Biochemist: The target is an HTH marR-type domain-containing protein from Oceanospirillum: MTETNAETLLNLSSFFPFQLSVLEKQVSESIAQYYAVRFQLTRYEWRVMAALAMHQSMSAKDVANFTRLDKMQVSRAISVLKESELINQQKSATDRRISELTLTAKGQALYSQIVPLVIEQEQKILAILSEQEQQQLQQLMEKLSLHAESLIHS

The starting minibinder is: QRPLTPEERADKLRLDEILLRFTNSQIEKYRANIERYAGDGQKAGYAAEMLAIFQEFRRDLLAEIASL

In silico complex, binder last:
């Protein structure tokens, strides 16, 4: 007879952080299928481009912080994007030790083409939910995010 | 490299139509911007570059649609 360890065993399938990680991966991979092969971009390259589209220019450090990518991932994505002529890298006017990254015209145009596809797929994913459920989900996610942040600082 | 299924072909055409509508709107935007920024060489030059890029996208999209 095998004794159960249920009292001390974490059920990973119902562990909230694991559930979020799985869901995020499923959603992200579903969206990526609309740009990865067609435009030959990785998820990391897409995130870097999206961050630069939101800001006029960013350092590599700023990009890493905004995208939640580690330094190695950002460096590799920047290298590929530079070789494809999708971004420029120039020394900062205020601190020549810092390189500033910007989208080229080609990079901006490519980013702009991807956006309608990503929005379309996001809407398809969310369509299983009513508009009310989508609003509630957004509110619950914000509530949890703010609370989790406060717990980190306490 | 394998031939597309009918369903895959239909989905690709749907996505190409979304991209074509967007591309056409961008072409009109940058044509207008070239005139709007007449006298500002940098802004007019950027608009002309963007127009050329979207015109190339449009040609590629139309060729892809015709091949499906």
């Amino acid at each position: 007879m095998t004794e159960t360890n249920a009292e001390t065993l974490l059920n990973l399938s119902s562990f909230f952080p694991f559930q979020l990680s799985v869901l995020e991966k499923q959603v992200s991979e579903s969206i990526a299928q609309y740009y990865a092969v067609r435009f030959q971009l990785t998820r990391y390259e897409w995130r870097v481009m999206a961050a630069l589209a939101m800001h006029q220019s960013m350092s590599a450090k700023d990009v890493a912080n905004f995208t939640r990518l580690d330094k190695m991932q950002v460096s590799r994505a920047i290298s590929v994007l530079k070789e494809s002529e999708l971004i420029n890298q120039q020394k900062s006017a205020t601190d020549r030790r810092i390189s500033e990254l910007t989208l080229t015209a080609k990079g901006q145009a490519l980013y702009s083409q991807i956006v309608p596809l990503v929005i379309e797929q996001e809407q398809k994913i969310l369509a299983i939910l009513s508009e009310q459920e989508q609003q509630q989900l957004q509110q619950l996610m914000e509530k949890l995010s703010l609370h989790a942040e406060s717990l980190i600082h306490s | 490299q394998r031939p597309l299924t009918p369903e895959e072909r239909a989905d690709k055409l749907r996505l190409d139509e979304i991209l074509l509508r967007f591309t056409n709107s961008q072409i009109e935007k940058y044509r207008a911007n070239i005139e709007r920024y007449a006298g500002d060489g940098q802004k007019a030059g950027y608009a002309a570059e963007m127009l050329a890029i979207f015109q190339e996208f449009r040609r590629d999209l139309l060729a892809e649609i015709a091949s499906l």

Structural biologist: All the structures and mutation effects here come from computation rather than experiment.

Biochemist: If the binder's p.Asp11Tyr variant were made, would it lose grip on the target?

Structural biologist: Yes, its grip is predicted to loosen. Asp11, in helix 1, only grazes target Tyr34. The tyrosine hydrogen-bonds to target Tyr34 and Gln121 and rests against Tyr34 and Lys124. These added contacts don't explain the loss, and the starting design remains the current lead.

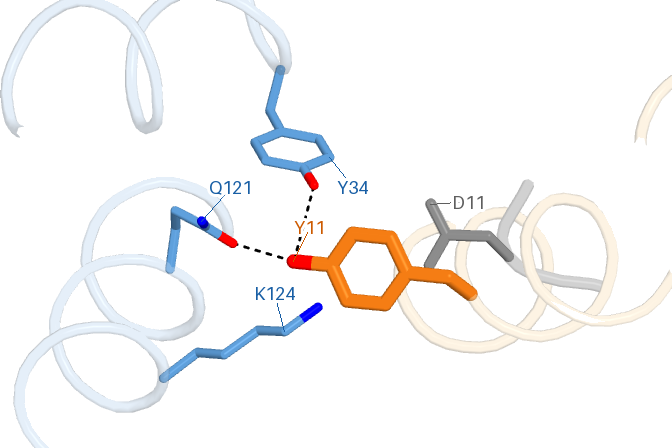
The p.Asp11Tyr site, with the old side chain gray, the new one orange, and target Tyr34, Gln121 and Lys124 blue. Dashes in these pictures mark polar contacts in a single prediction; the text counts only contacts that most of the models share.

Biochemist: Is binding diminished in the p.Leu15Met variant?

Structural biologist: No, predicted binding is about the same. Both side chains reach from helix 1 to target Tyr34 and Leu117, so this hydrophobic patch seems to accept either. The current lead keeps leucine.

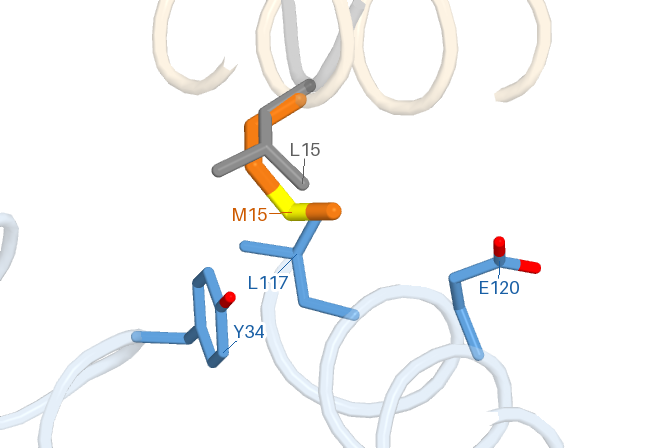
The p.Leu15Met mutation beside target Tyr34, Leu117 and Glu120.

Biochemist: What consequence does p.Leu61Val have for binding?

Structural biologist: Binding is predicted to become stronger. This helix 2 position lies at the fringe of the interface, where leucine and the smaller valine both just brush target Arg38 and Gln113. The contacts offer no reason for the gain, but Val61 joins the current lead.

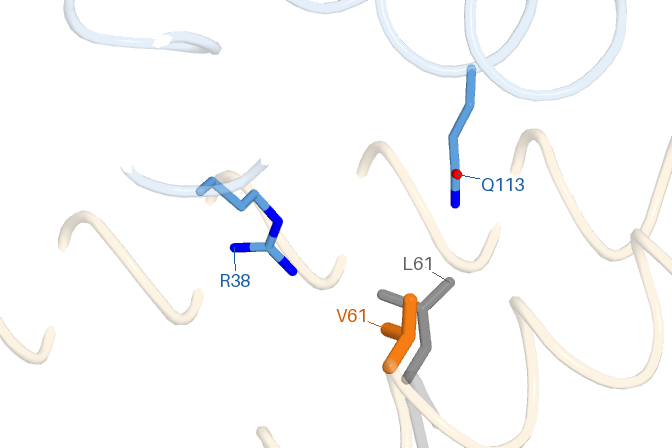
The p.Leu61Val mutation with target Arg38 and Gln113.

Biochemist: Would a p.Glu49Trp variant of that lead lose its grip?

Structural biologist: Yes, it is expected to loosen greatly, so Glu49 stays. In helix 2, the glutamate lies against target Ala105. The tryptophan variant cannot be placed reliably on the target, leaving its contacts unknown.

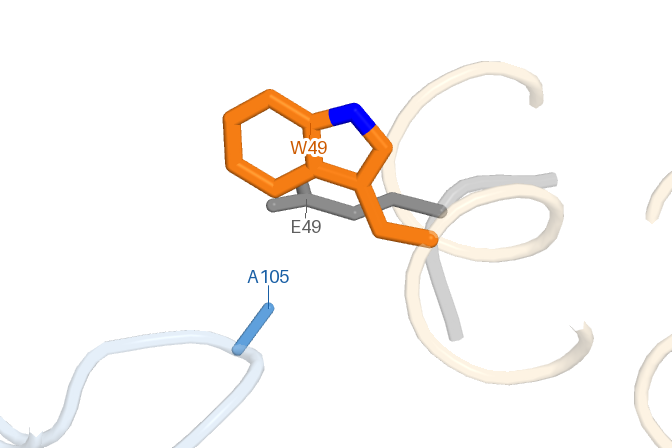
The p.Glu49Trp mutation and target Ala105.

Biochemist: Does p.Leu15Ile diminish binding?

Structural biologist: Yes, modelled binding is diminished. In the current lead, Leu15 rests on target Tyr34, while isoleucine meets both Tyr34 and Leu117. Elsewhere, binder Phe54 gains contact with target Gln113, but binder Thr23 loses its hydrogen bond to that residue, and binder Ile53 and Phe57 leave target Ala109. Branching next to the backbone may shift how the helices sit. Leucine stays.

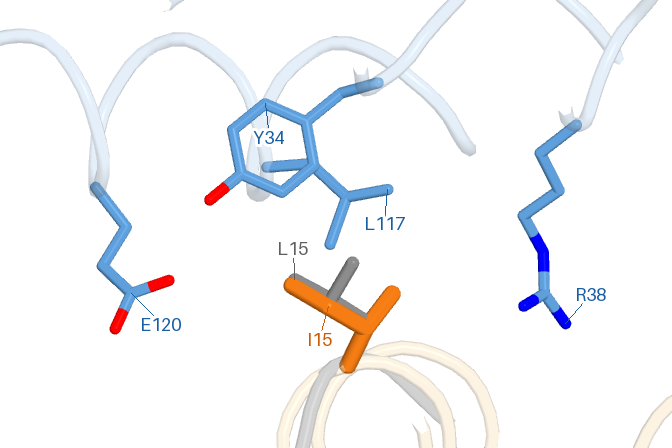
The p.Leu15Ile mutation among target Tyr34, Arg38, Leu117 and Glu120.

Biochemist: What does p.Glu49Tyr do to binding?

Structural biologist: Predicted binding becomes far weaker. Tyrosine touches target Ala105 just as glutamate does, so the contacts don't account for it. Since both aromatics fare badly, this position may need the negative charge or tolerate bulky rings poorly. The current lead keeps glutamate.

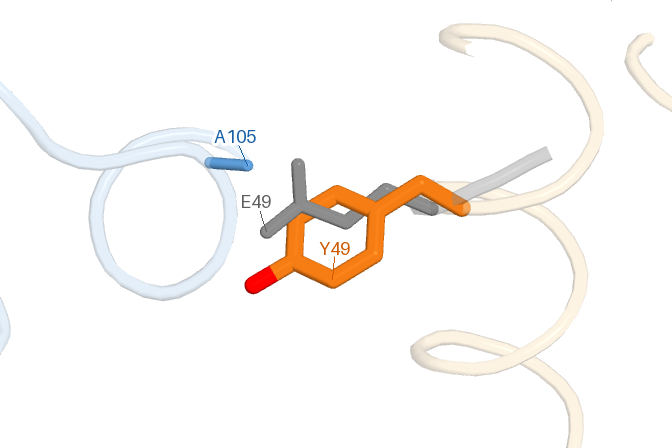
The p.Glu49Tyr mutation next to target Ala105.

Biochemist: If p.Asp16Leu were made, would the binder lose grip?

Structural biologist: Yes, its computed grip loosens. Asp16, in helix 1, forms a salt bridge with target Arg38, which the uncharged leucine hardly touches. Binder Phe54 picks up contact with target Gln113, apparently too little to replace the charge pair, so aspartate stays.

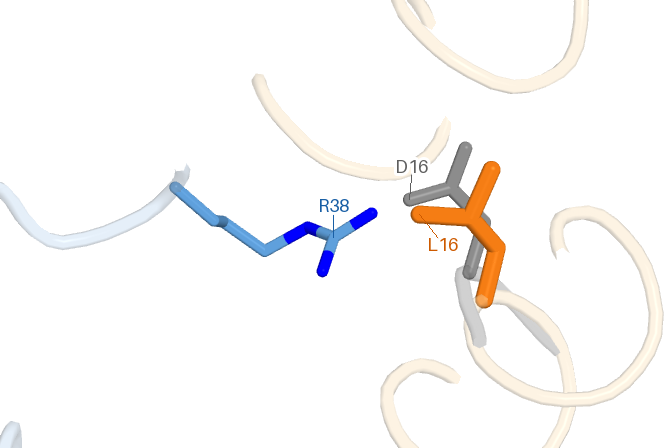
The p.Asp16Leu mutation with target Arg38.

Biochemist: Is binding diminished with p.Asp11Arg?

Structural biologist: Yes, sharply, according to the prediction. Arginine lies against target Tyr34, which aspartate only skims. Binder Phe54 gains contact with target Gln113, while binder Ile53 loses target Lys106. Both replacements at position 11 add bulk and remove a negative charge, and either change could be the cost. Asp11 is retained.

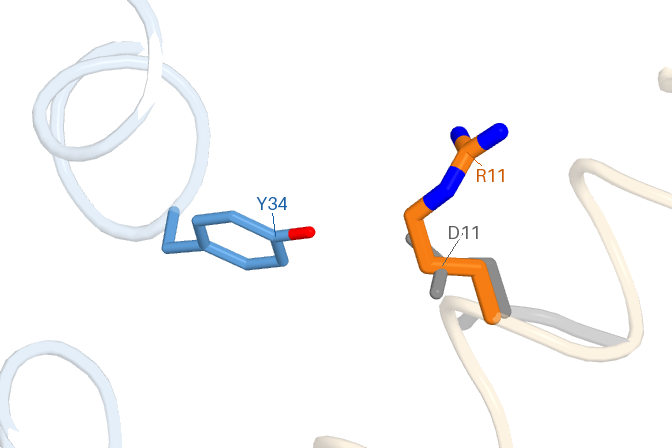
The p.Asp11Arg mutation beside target Tyr34.

Biochemist: What is the consequence of p.Met50Gln?

Structural biologist: Binding is expected to weaken. Met50, in helix 2, spreads over target Ala105, Gln108 and Ala109. Glutamine trades that packing for a hydrogen bond to the backbone of target Ala105. An alanine-rich surface probably suits a nonpolar side chain better than an amide, which must shed water to sit there. Methionine stays.

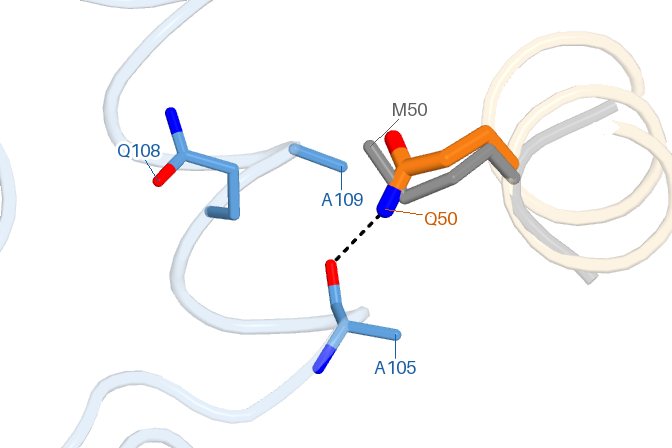
The p.Met50Gln mutation with target Ala105, Gln108 and Ala109.

Biochemist: Would the p.Phe22Tyr variant hold the target less tightly?

Structural biologist: Yes, its predicted hold loosens. Either ring, projecting from helix 1, covers target Ser112, Gln113 and Pro116, and tyrosine adds a hydrogen bond to the Ser112 backbone. Binder Arg14 also gains packing against target Glu120. However, binder Ile18 loses target Leu117, and binder Thr23 loses its hydrogen bond to target Gln113. Accommodating the hydroxyl may disturb these neighbors. Phe22 is kept.

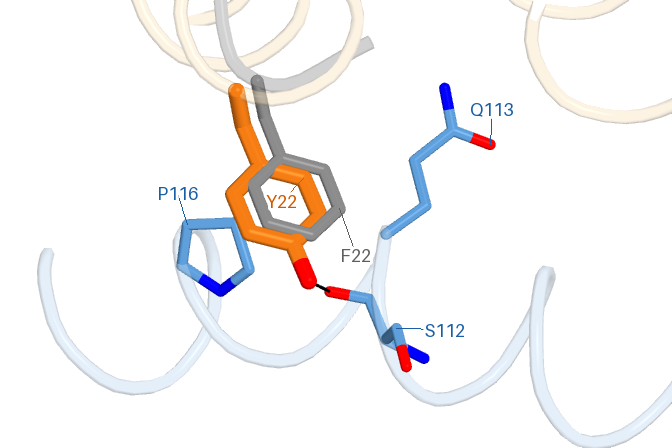
The p.Phe22Tyr mutation beside target Ser112, Gln113 and Pro116.

Biochemist: Is binding diminished in the p.Thr23Tyr variant?

Structural biologist: No, it is predicted to be enhanced. Thr23, in helix 1, hydrogen-bonds to target Gln113. Tyrosine also makes such a bond and packs against the glutamine as well. That fuller contact plausibly outweighs binder Ile53 losing target Lys106 and binder Phe57 losing target Leu110. The current lead now carries Tyr23 and Val61.

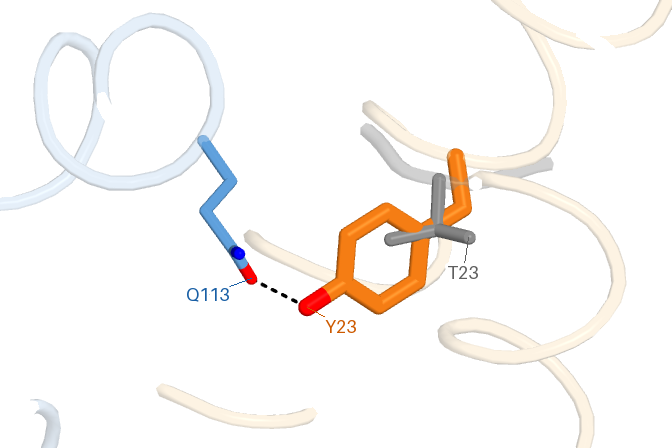
The p.Thr23Tyr mutation with target Gln113.

Biochemist: How does p.Asp16Gln affect binding?

Structural biologist: Modelled binding becomes weaker, so Asp16 stays. Glutamine gives up the salt bridge and scarcely reaches target Arg38. With both a polar and a nonpolar replacement falling short, the charge is probably what matters.

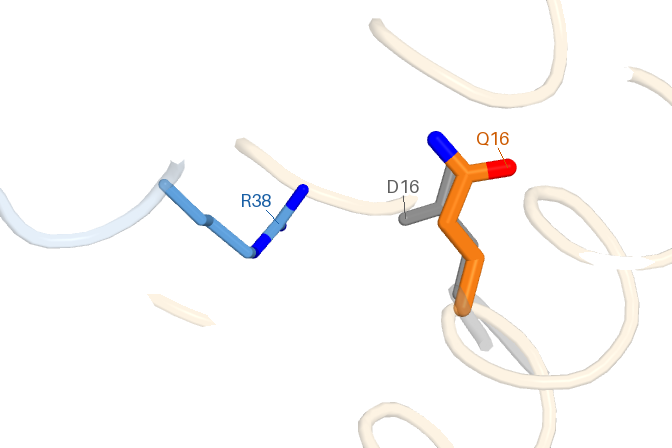
The p.Asp16Gln mutation near target Arg38.

Biochemist: If the p.Arg14Phe variant were made, would it lose grip?

Structural biologist: No, its predicted grip stays about the same. Arg14, in helix 1, forms a salt bridge with target Glu120 but also sits near the positive target Lys124. Phenylalanine simply leans on Glu120, so losing an attraction and a repulsion together may roughly even out. The current lead keeps arginine.

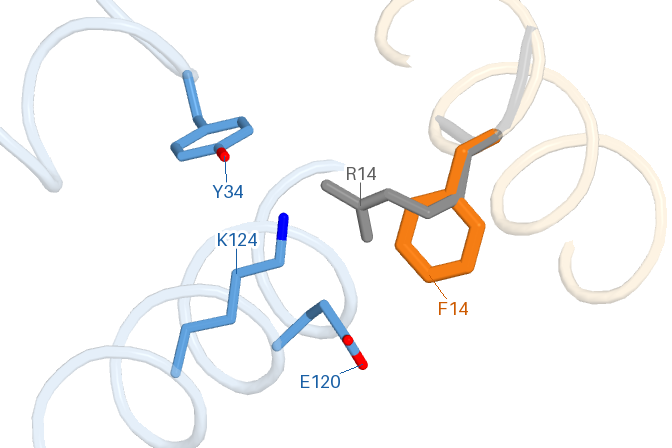
The p.Arg14Phe mutation among target Tyr34, Glu120 and Lys124.

Biochemist: Does p.Phe54Leu diminish binding?

Structural biologist: Yes, computed binding is diminished. Phe54 reaches from helix 2 to target Ala109, whereas leucine makes no lasting contact with the target. Binder Ile53 regains target Lys106, but the ring's reach seems necessary to meet so small a residue as alanine. Phenylalanine stays.

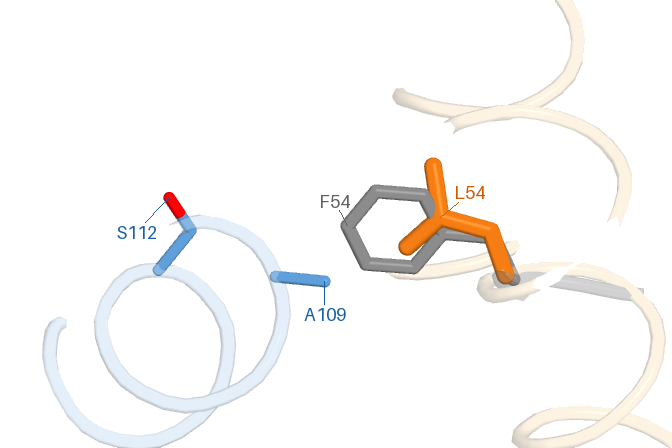
The p.Phe54Leu mutation with target Ala109 and Ser112.

Biochemist: What consequence does p.Leu15His have?

Structural biologist: Essentially none for predicted binding. Histidine keeps leucine's contacts with target Tyr34 and Leu117 and adds a hydrogen bond to Tyr34, which may only repay the cost of burying a polar ring. The mutation is not carried forward.

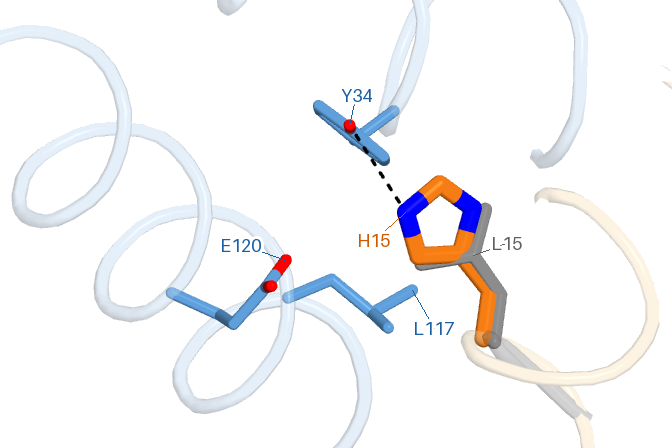
The p.Leu15His mutation beside target Tyr34, Leu117 and Glu120.

Biochemist: Would p.Lys12Ala loosen the binder's grip?

Structural biologist: No, the grip is expected to stay much the same. Lys12, in helix 1, only brushes target Arg38, and alanine has no persistent target contact, so there seems little to lose. The current lead is unchanged.

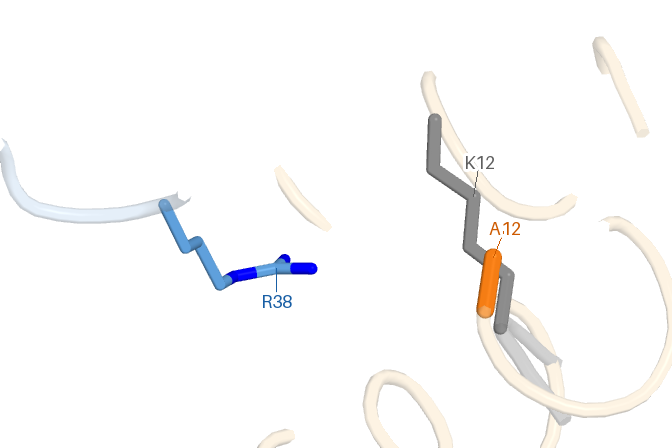
The p.Lys12Ala mutation and target Arg38.

Biochemist: Which design comes out best overall?

Structural biologist: The p.Thr23Tyr/p.Leu61Val variant, which has a confidently modelled interface and is predicted to bind far better than the starting design. Its sequence is: QRPLTPEERADKLRLDEILLRFYNSQIEKYRANIERYAGDGQKAGYAAEMLAIFQEFRRDVLAEIASL

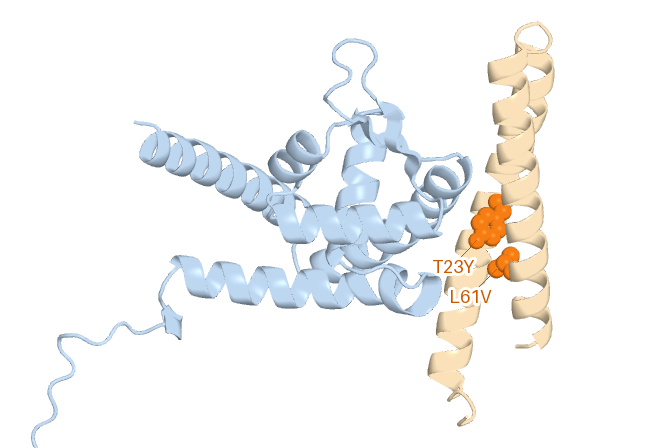
The whole final complex, with the target pale blue, the binder pale orange and the p.Thr23Tyr/p.Leu61Val side chains as orange spheres.

Biochemist: So what does this target want from a binder?

Structural biologist: The predictions favor a largely hydrophobic face laid across the target's helices. On binder helix 1, Leu15, Ile18, Leu19 and Phe22 together cover target Tyr34 and the surface from Ser112 to Glu120, while binder Tyr23 offers target Gln113 both packing and a hydrogen bond. On helix 2, nonpolar Met50 and aromatic Phe54 are preferred over the patch formed by target Ala105 and Ala109, which the untested binder residues Tyr46, Ile53 and Phe57 also touch.

The predictions also favor an acid at binder position 16 to pair with target Arg38, as binder Glu64 does too. Asp11, Glu49 and Val61 are preferred in the binder for less evident reasons. There is latitude for alanine at 12, phenylalanine at 14, and methionine or histidine at 15.

They argue most strongly against aromatics at binder position 49 and arginine at 11, and also against tyrosine at 11 or 22, isoleucine at 15, neutral residues at 16, glutamine at 50 and leucine at 54. An extra hydrogen bond alone is no assurance of better predicted binding, especially when existing packing is lost.